Antibody Fv substitutions against the CRISPR-associated protein Cas6/Cse3/CasE

The target was the type I-E CRISPR-associated protein Cas6/Cse3/CasE from Pseudomonadota, possibly one domain of it.

Target sequence: CCGIAISGGAPESKMLMPEQHLQRGTDYRFRLFANTTVTRSGKRYGLVSEDAQLAWLTRQGEKAGFSVQAALVISSDVLRARKEDMPISLQRACFEGRLRVTDASVLAHAMRRGIGPAKAFGFGLLSLAP

Starting Fv: VH: EVQLVESGGGLVQPGGSLRLSCAASGFTSDVYIQHWVRQAPGKGLEWVARIFPSIGNKRYADSVKGRFTISADTSKNTAYLQMNSLRAEDTAVYYCSRYQGSDEEDTFVWGQGTLVTVSS VL: DIQMTQSPSSLSASVGDRVTITCRASQDVKNAVAWYQQKPGKAPKLLIYSGNSLASGVPSRFSGSRSGTDFTLTISSLQPEDFATYYCQQYYSSPLTFGQGTKVEIK

Backbone model:
């Protein structure tokens, strides 16, 4: 459900909102496929439990100009990949739910930059629909 | 300093009801998961229920489903456990415990507990 | 439901001894395991989270480790204030579950 197809085609079936249409206080449905990781004492740790992942998402929202109103973890697993010929493991989770905009300009910026780390692997794209 | 204080315990007959409260103070983050955990006299710890107040998600142990309801009033910094259809095996000290996950650490904070005795 | 099988149920040790307590999860819980200390009449106190991370304010003689689904709490040099009952807990998924406890007594 949260797999990102790596293709050259346009994502025409996604319900994406243009960023200039975001309004403070409005609720949207959302989907986010993210690398749920924290850095503690200079080391990266994957957040593996549903509660930790939901708490992480809520904290990301506070920084990114949205308030999570409802959320489910649809999938949670580890992507095993390579970076500079070294194997890496990336804890990931797919979230779906409803959010409320708390700061439209901050949220627009966050949507352009992506939410959370490992954006080069396609994580962090927040998708909104009415 | 952070603190959780339980109240509402007492003696009740089988089939009766009690409402427990967990009052929180000193916490600076509103992102947390609130748990109830119980301990029968001389026994180990048993998880009962939890709520994530920001989202409203609730989970219950099978032993209490349909009889207990967890809730939270964030404006009062208080969580509740409504206990109905009480049975002798519900006799325990009830603790509230808060999971406070952050970018820096996971924290589990506990209250002092409140005793519920279900006896004829 | 994920069972946490804790052993031993009790042990006696002298001040200065190395004490090891184990928990086995009945299925994979990743590193989502906490260890608690509980003294009589008191609430549990967090010692270890995420399997091997020391909680704030906890003495460094406490440590945790993980091998697959086996988790270990170690007290490197037992102190008089360390006799208590210890519990492991998985917090990977609901229902959250605890080990049965280990009572540590001083000889």

The site centred on a helical stretch from Glu50 to Lys63, the preceding loop at Leu47 to Ser49, and neighbouring strands carrying Val38, Arg40 and Val68. Numbering is sequential along each chain; antibody residues are labelled VH or VL, and all others are the target's. All structures and binding effects here were computed, and none was measured. Each design was built on the best so far, the incumbent, and compared with it.

Design 1. VH Gly101Asp + Ser102Gln + Asp103Phe altered CDR-H3, whose backbone had hydrogen-bonded to Arg59 and Arg40, while VH Asp103 formed salt bridges with Arg59 and Lys63. Predicted affinity was essentially unchanged, and the start remained the incumbent. VH Asp101 took over the bridge to Arg59, perhaps offsetting the losses, since VH Gln102 and Phe103 only grazed the target.

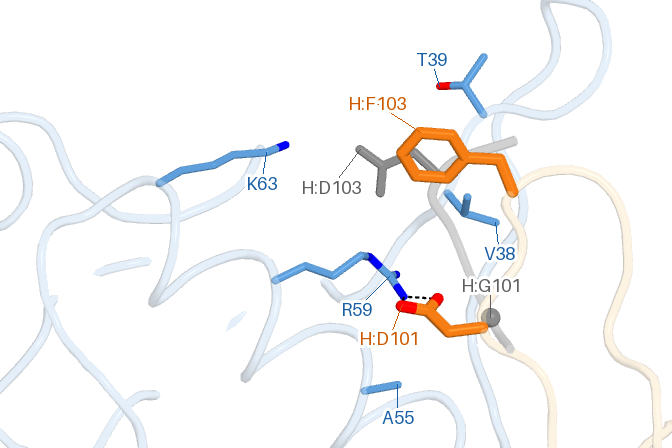
VH Asp103Phe and Gly101Asp near target Val38, Arg59 and Lys63, with old side chains gray, new ones orange and target residues blue. Dashes in these pictures mark polar contacts in a single prediction; the discussion ignores those that don't recur across predictions.

Design 2. VH Phe52Tyr + Gly101Glu changed a CDR-H2 ring lying against Leu54 and Ala55, and the glycine bonded to Arg59. The modelled interaction got much weaker. VH Tyr52 hydrogen-bonded to Thr58 and the Leu54 backbone but left Ala55. VH Glu101 paired with Arg40 and Arg59, while VH Asp103 lost its salt bridges. Burying a hydroxyl on a largely nonpolar patch may have been costly, but neither substitution was tested alone.

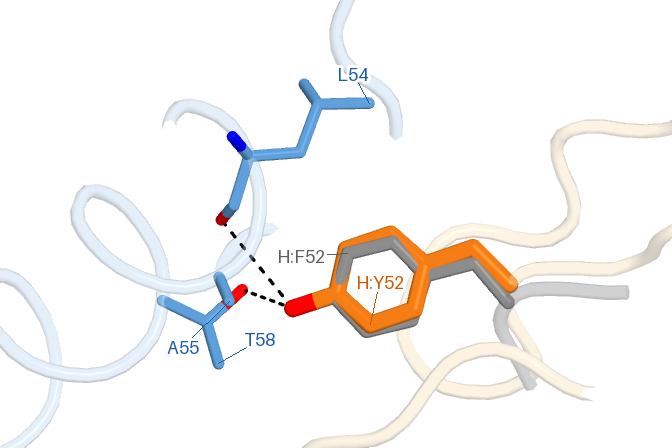
VH Phe52Tyr beside target Leu54, Ala55 and Thr58.

Design 3. VH Ser54Thr + VL Tyr92Arg replaced a serine skimming Thr58 and Val68, and a CDR-L3 tyrosine resting on Val48. The design ranked about level with the incumbent and was set aside. VH Thr54 stayed peripheral, and VL Arg92 traded the Val48 contact for a backbone hydrogen bond with Glu50, suggesting that the ring was dispensable.

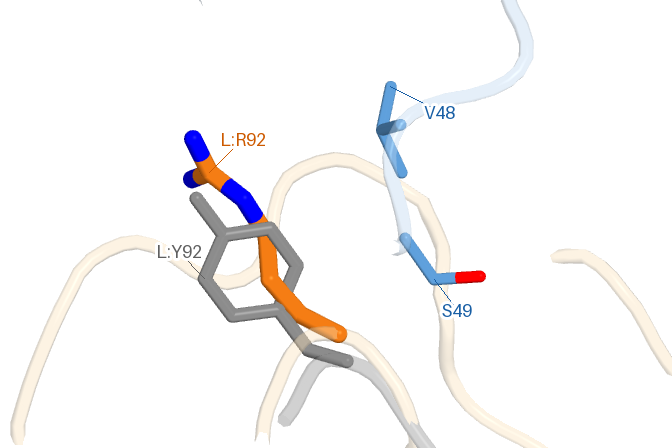
VL Tyr92Arg near target Val48 and Ser49.

Design 4. VH Arg50Leu + Ser102Ile put aliphatic side chains where the arginine had paired with Asp51 and the serine's backbone had bonded to Arg40. This was expected to be a far weaker binder. The complex could not be modelled with confidence, so its contacts offered no explanation. Leaving Asp51 without its partner and crowding CDR-H3 were both plausible causes.

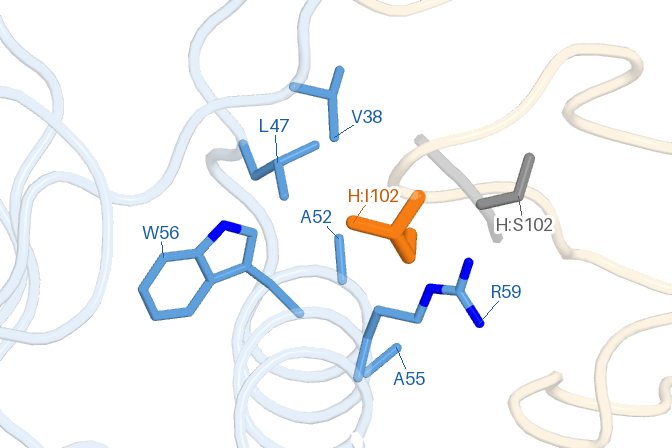
VH Ser102Ile with target Val38, Leu47, Trp56 and Arg59.

Design 5. VH Ser102Thr + Asp106Glu + VL Tyr92Lys changed two CDR-H3 partners of Arg40 and the tyrosine on Val48. Predicted affinity held about steady, leaving the incumbent in place. VH Thr102 kept the backbone bond and VH Glu106 the salt bridge, as might be expected of conservative changes. VL Lys92 bonded to Glu50 backbone to backbone, and VH Asp103 lost Lys63 without evident net cost.

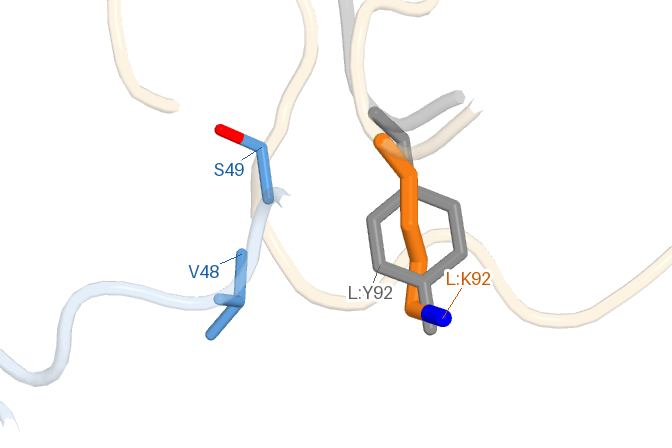
VL Tyr92Lys near target Val48 and Ser49.

Design 6. VH Phe52Trp + Ser102Leu enlarged the ring on Leu54 and Ala55, and the serine bonded to Arg40. The pair came out far behind in the prediction. VH Trp52 lay against Leu54 and Thr58, while VH Leu102 lost the backbone bond. As with tyrosine, the larger ring gave up Ala55, hinting at a close fit for phenylalanine, although the bulky leucine could equally have been responsible.

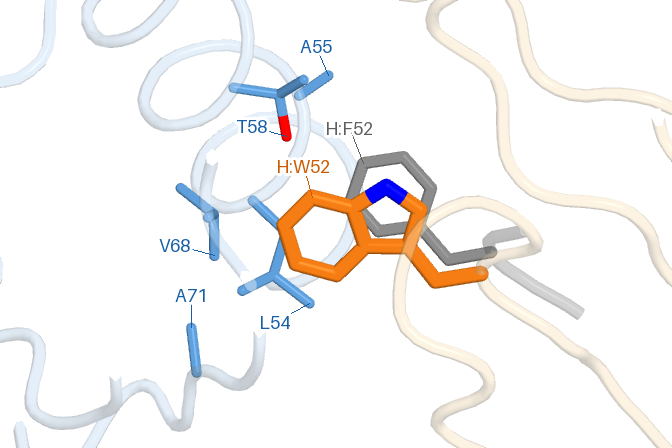
VH Phe52Trp with target Leu54, Ala55 and Thr58.

Design 7. VH Ile55Met + Asp106Gly + VL Tyr49Ile replaced an isoleucine nestled against Leu54, Val68 and Ala70, an aspartate paired with Arg40, and a framework tyrosine brushing Arg40. The ranking hardly moved, and the incumbent stood. VH Met55 kept the hydrophobic contacts and added Ala71. The other two positions lost steady contact, and VH Ser102 also released Arg40, so these links were probably expendable or compensated.

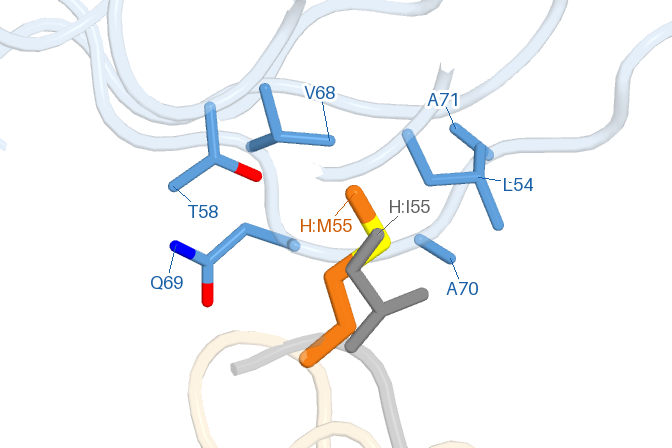
VH Ile55Met among target Leu54, Val68, Ala70 and Ala71.

Design 8. VH Ile33Thr + Asp103Glu + VL Tyr91Gln changed a CDR-H1 isoleucine against Asp51, the aspartate bridging Arg59 and Lys63, and a CDR-L3 tyrosine glancing off Ser49. Predicted affinity increased, and this design became the incumbent. VH Thr33 and His35 both hydrogen-bonded to Asp51, plausibly suiting its carboxylate better than a hydrocarbon neighbour had. VH Glu103 preserved the salt bridges, and VL Gln91 made a backbone bond with Glu50, while VL Lys30 and Tyr92 left Val48. The gain could not be assigned to one substitution.

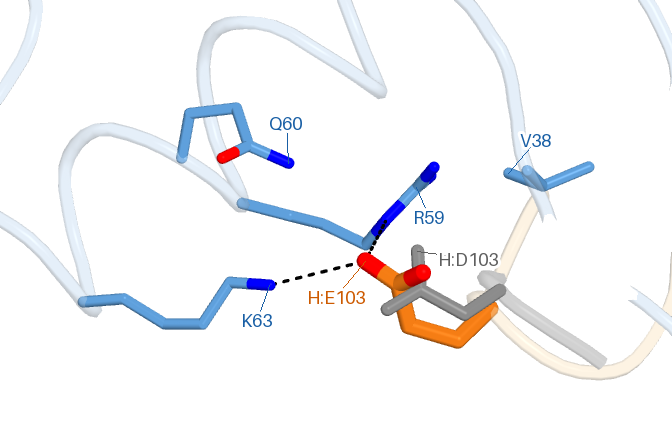
VH Asp103Glu with target Arg59, Gln60 and Lys63.

Design 9. VH Tyr99Gly + VL Ala32Leu removed a CDR-H3 ring covering Asp51 and Ala52, and enlarged a CDR-L1 alanine touching Val48. The result ranked far lower. VH Gly99 made no lasting contact, while VL Leu32 reached Val48 and Ser49. VH Val31 came away from Ala55 and Thr58, and VH Thr33 lost its bond to Asp51. A more flexible CDR-H3, the bulkier leucine, or both may have unseated the Fv from the helix.

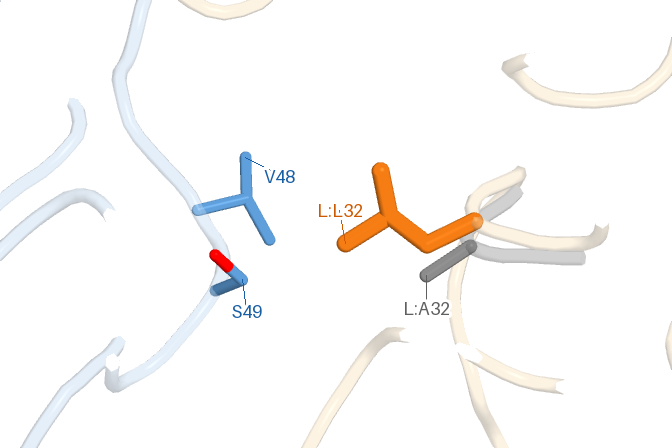
VL Ala32Leu near target Val48 and Ser49, with the old binder overlaid on the new pose.

Design 10. VH Gly101Tyr + VL Lys30Ser replaced the glycine bonded to Arg59 and a CDR-L1 lysine that now lay against Asp77. The modelled interaction got stronger, and both substitutions were carried forward into the new incumbent. VH Tyr101 settled among Val38, Leu47, Ala55, Trp56 and Arg59, whereas VL Ser30 made only faint contacts. Arg59 exchanged VH Glu103 for VH Ser29 and Asp30. Filling this mostly hydrophobic pocket seemed the likeliest reason, though the tyrosine was not tested alone.

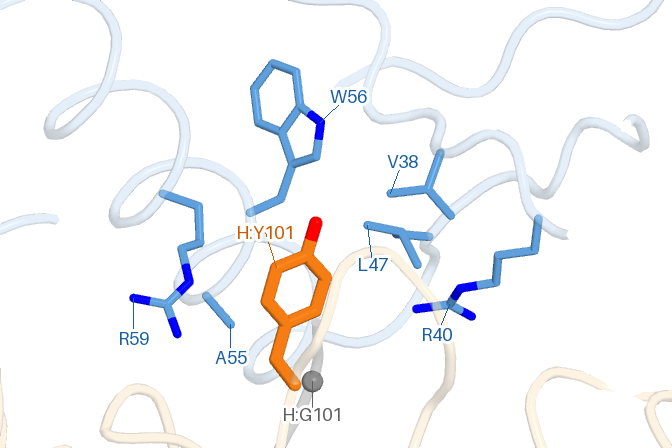
VH Gly101Tyr with target Val38, Leu47, Ala55, Trp56 and Arg59.

Design 11. VH Asp30Glu + Arg50Trp + Asp106Asn altered the salt-bridge partners of Arg59, of Glu50 and Asp51, and of Arg40, respectively. The design was expected to bind about as well as the incumbent, which was retained. VH Glu30 disengaged and VH Asn106 hydrogen-bonded to Arg40. VH Trp50 lay across Glu50 and Asp51, and Asp51 bonded to VH Tyr101 instead of VH Thr33. A positive charge at VH 50 thus seemed unnecessary here, perhaps because the broad ring covered both acids.

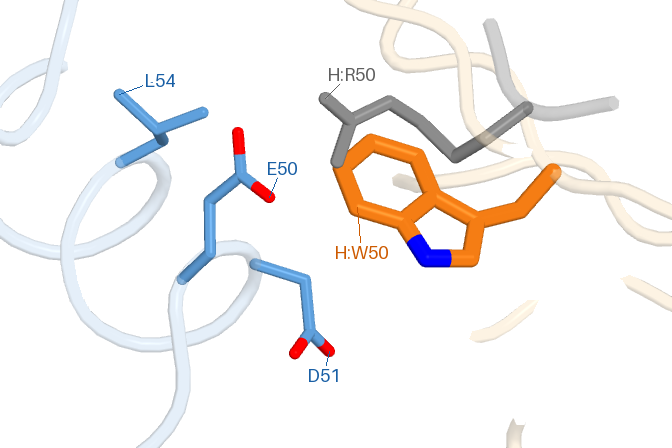
VH Arg50Trp with target Glu50, Asp51 and Leu54.

Design 12. VH Asn57Asp + Tyr99Asn + VL Ser50Arg changed an asparagine bonded to the Ala71 backbone, the ring on Asp51 and Ala52, and a CDR-L2 serine just reaching Val48. No real difference emerged in the prediction, so none was kept. VH Asp57 and Asn99 had no stable contacts, VL Arg50 sat near the like-charged Arg40, and Asp51 lost its bonds to VH Thr33 and His35. VH Tyr101 extended onto Asp51 and Ala52, possibly supplying cover that design 9 had lacked.

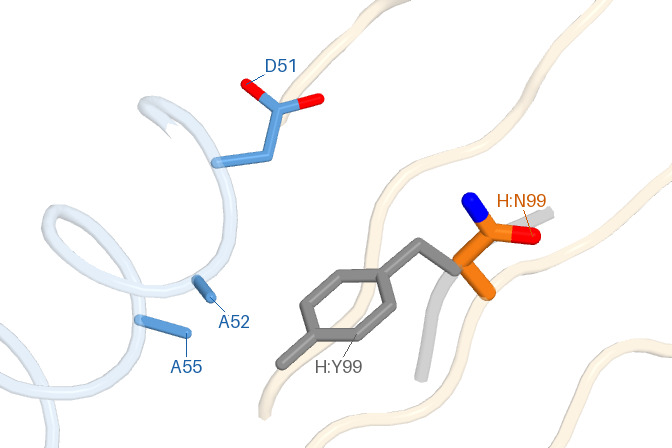
VH Tyr99Asn near target Asp51, Ala52 and Ala55.

Design 13. VH Thr33Tyr + VL Ser30Tyr + Ser93Arg enlarged the threonine bonded to Asp51 and two serines lightly touching Val48 and Glu50, respectively. Predicted affinity decreased. VH Tyr33 bonded to the Asp51 backbone, VL Tyr30 leaned on Val48, and VL Arg93 met Glu50 without a salt bridge. VH Tyr101 lost Val38, VL Ala32 lost Val48, and VL Gln91 lost Glu50, suggesting that the combined bulk displaced existing contacts.

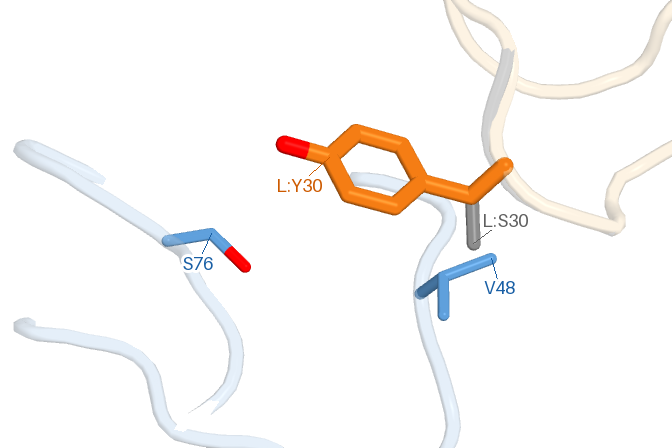
VL Ser30Tyr near target Val48 and Ser76, with the old binder overlaid on the new pose.

Design 14. VH Asp30Ser + Tyr101Leu + Ser102Gly replaced the aspartate paired with Arg59 but close to Glu62, the tyrosine in the pocket, and the serine bonded to Arg40. The modelled interaction was about as strong as before, and the incumbent remained. VH Ser30 disengaged, and VH Gly102 kept the backbone bond. VH Leu101 still contacted Leu47, Ala55 and Trp56 and bonded to Arg59 through its backbone, suggesting that hydrophobic filling mattered more than aromaticity.

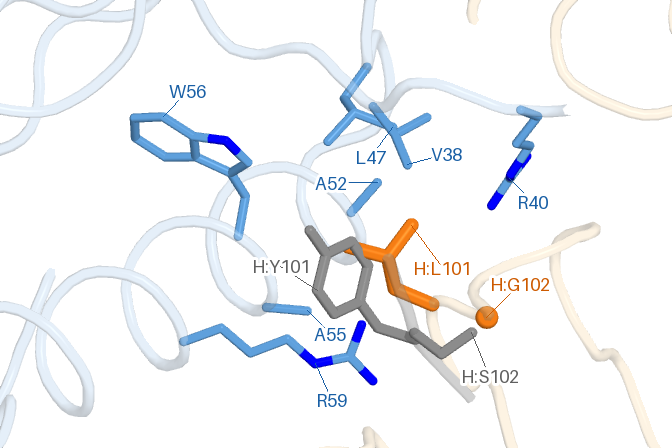
VH Tyr101Leu and Ser102Gly with target Arg40, Leu47, Trp56 and Arg59.

Design 10 was the best overall, carrying VH Ile33Thr + Gly101Tyr + Asp103Glu + VL Lys30Ser + Tyr91Gln. It ranked far higher than the start, with a confidently modelled interface.

Final Fv: VH: EVQLVESGGGLVQPGGSLRLSCAASGFTSDVYTQHWVRQAPGKGLEWVARIFPSIGNKRYADSVKGRFTISADTSKNTAYLQMNSLRAEDTAVYYCSRYQYSEEEDTFVWGQGTLVTVSS VL: DIQMTQSPSSLSASVGDRVTITCRASQDVSNAVAWYQQKPGKAPKLLIYSGNSLASGVPSRFSGSRSGTDFTLTISSLQPEDFATYYCQQQYSSPLTFGQGTKVEIK

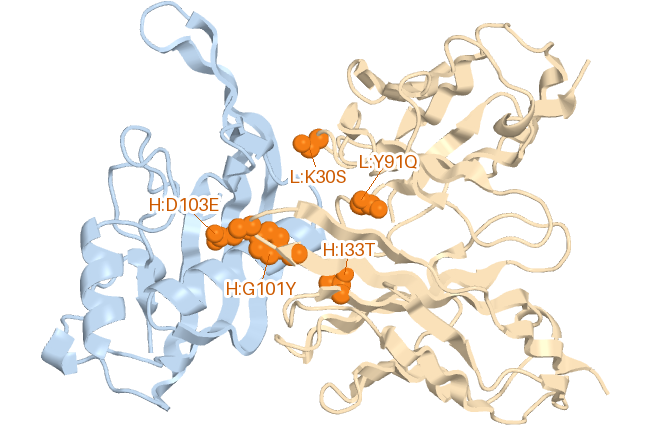
The final complex, with the target pale blue, the Fv pale orange and side chains differing from the start as orange spheres.

The predictions favored a binder that gripped the helix with both hydrophobic and polar contacts: tyrosine or leucine at VH 101 in the pocket by Leu47 and Trp56, VH Val31 and Phe52 against Ala55, and isoleucine or methionine at VH 55 by Val68. Around Asp51 they favored VH Thr33 and His35 as hydrogen-bond partners, arginine or tryptophan at VH 50, and cover from VH Tyr99 or Tyr101. VL Ala32 on Val48 and the VL Gln91 backbone at Glu50 supported that grip. Acidic residues at VH 30, 103 and 106 complemented Arg59, Lys63 and Arg40, though individual salt bridges appeared replaceable.

The predictions disfavored designs with larger rings at VH 52, leucine or isoleucine at VH 102, leucine at VH 50, glycine at VH 99 with leucine at VL 32, or added bulk at VH 33, VL 30 and VL 93 together. Each of these warnings came from combined substitutions, so the individual causes remained uncertain.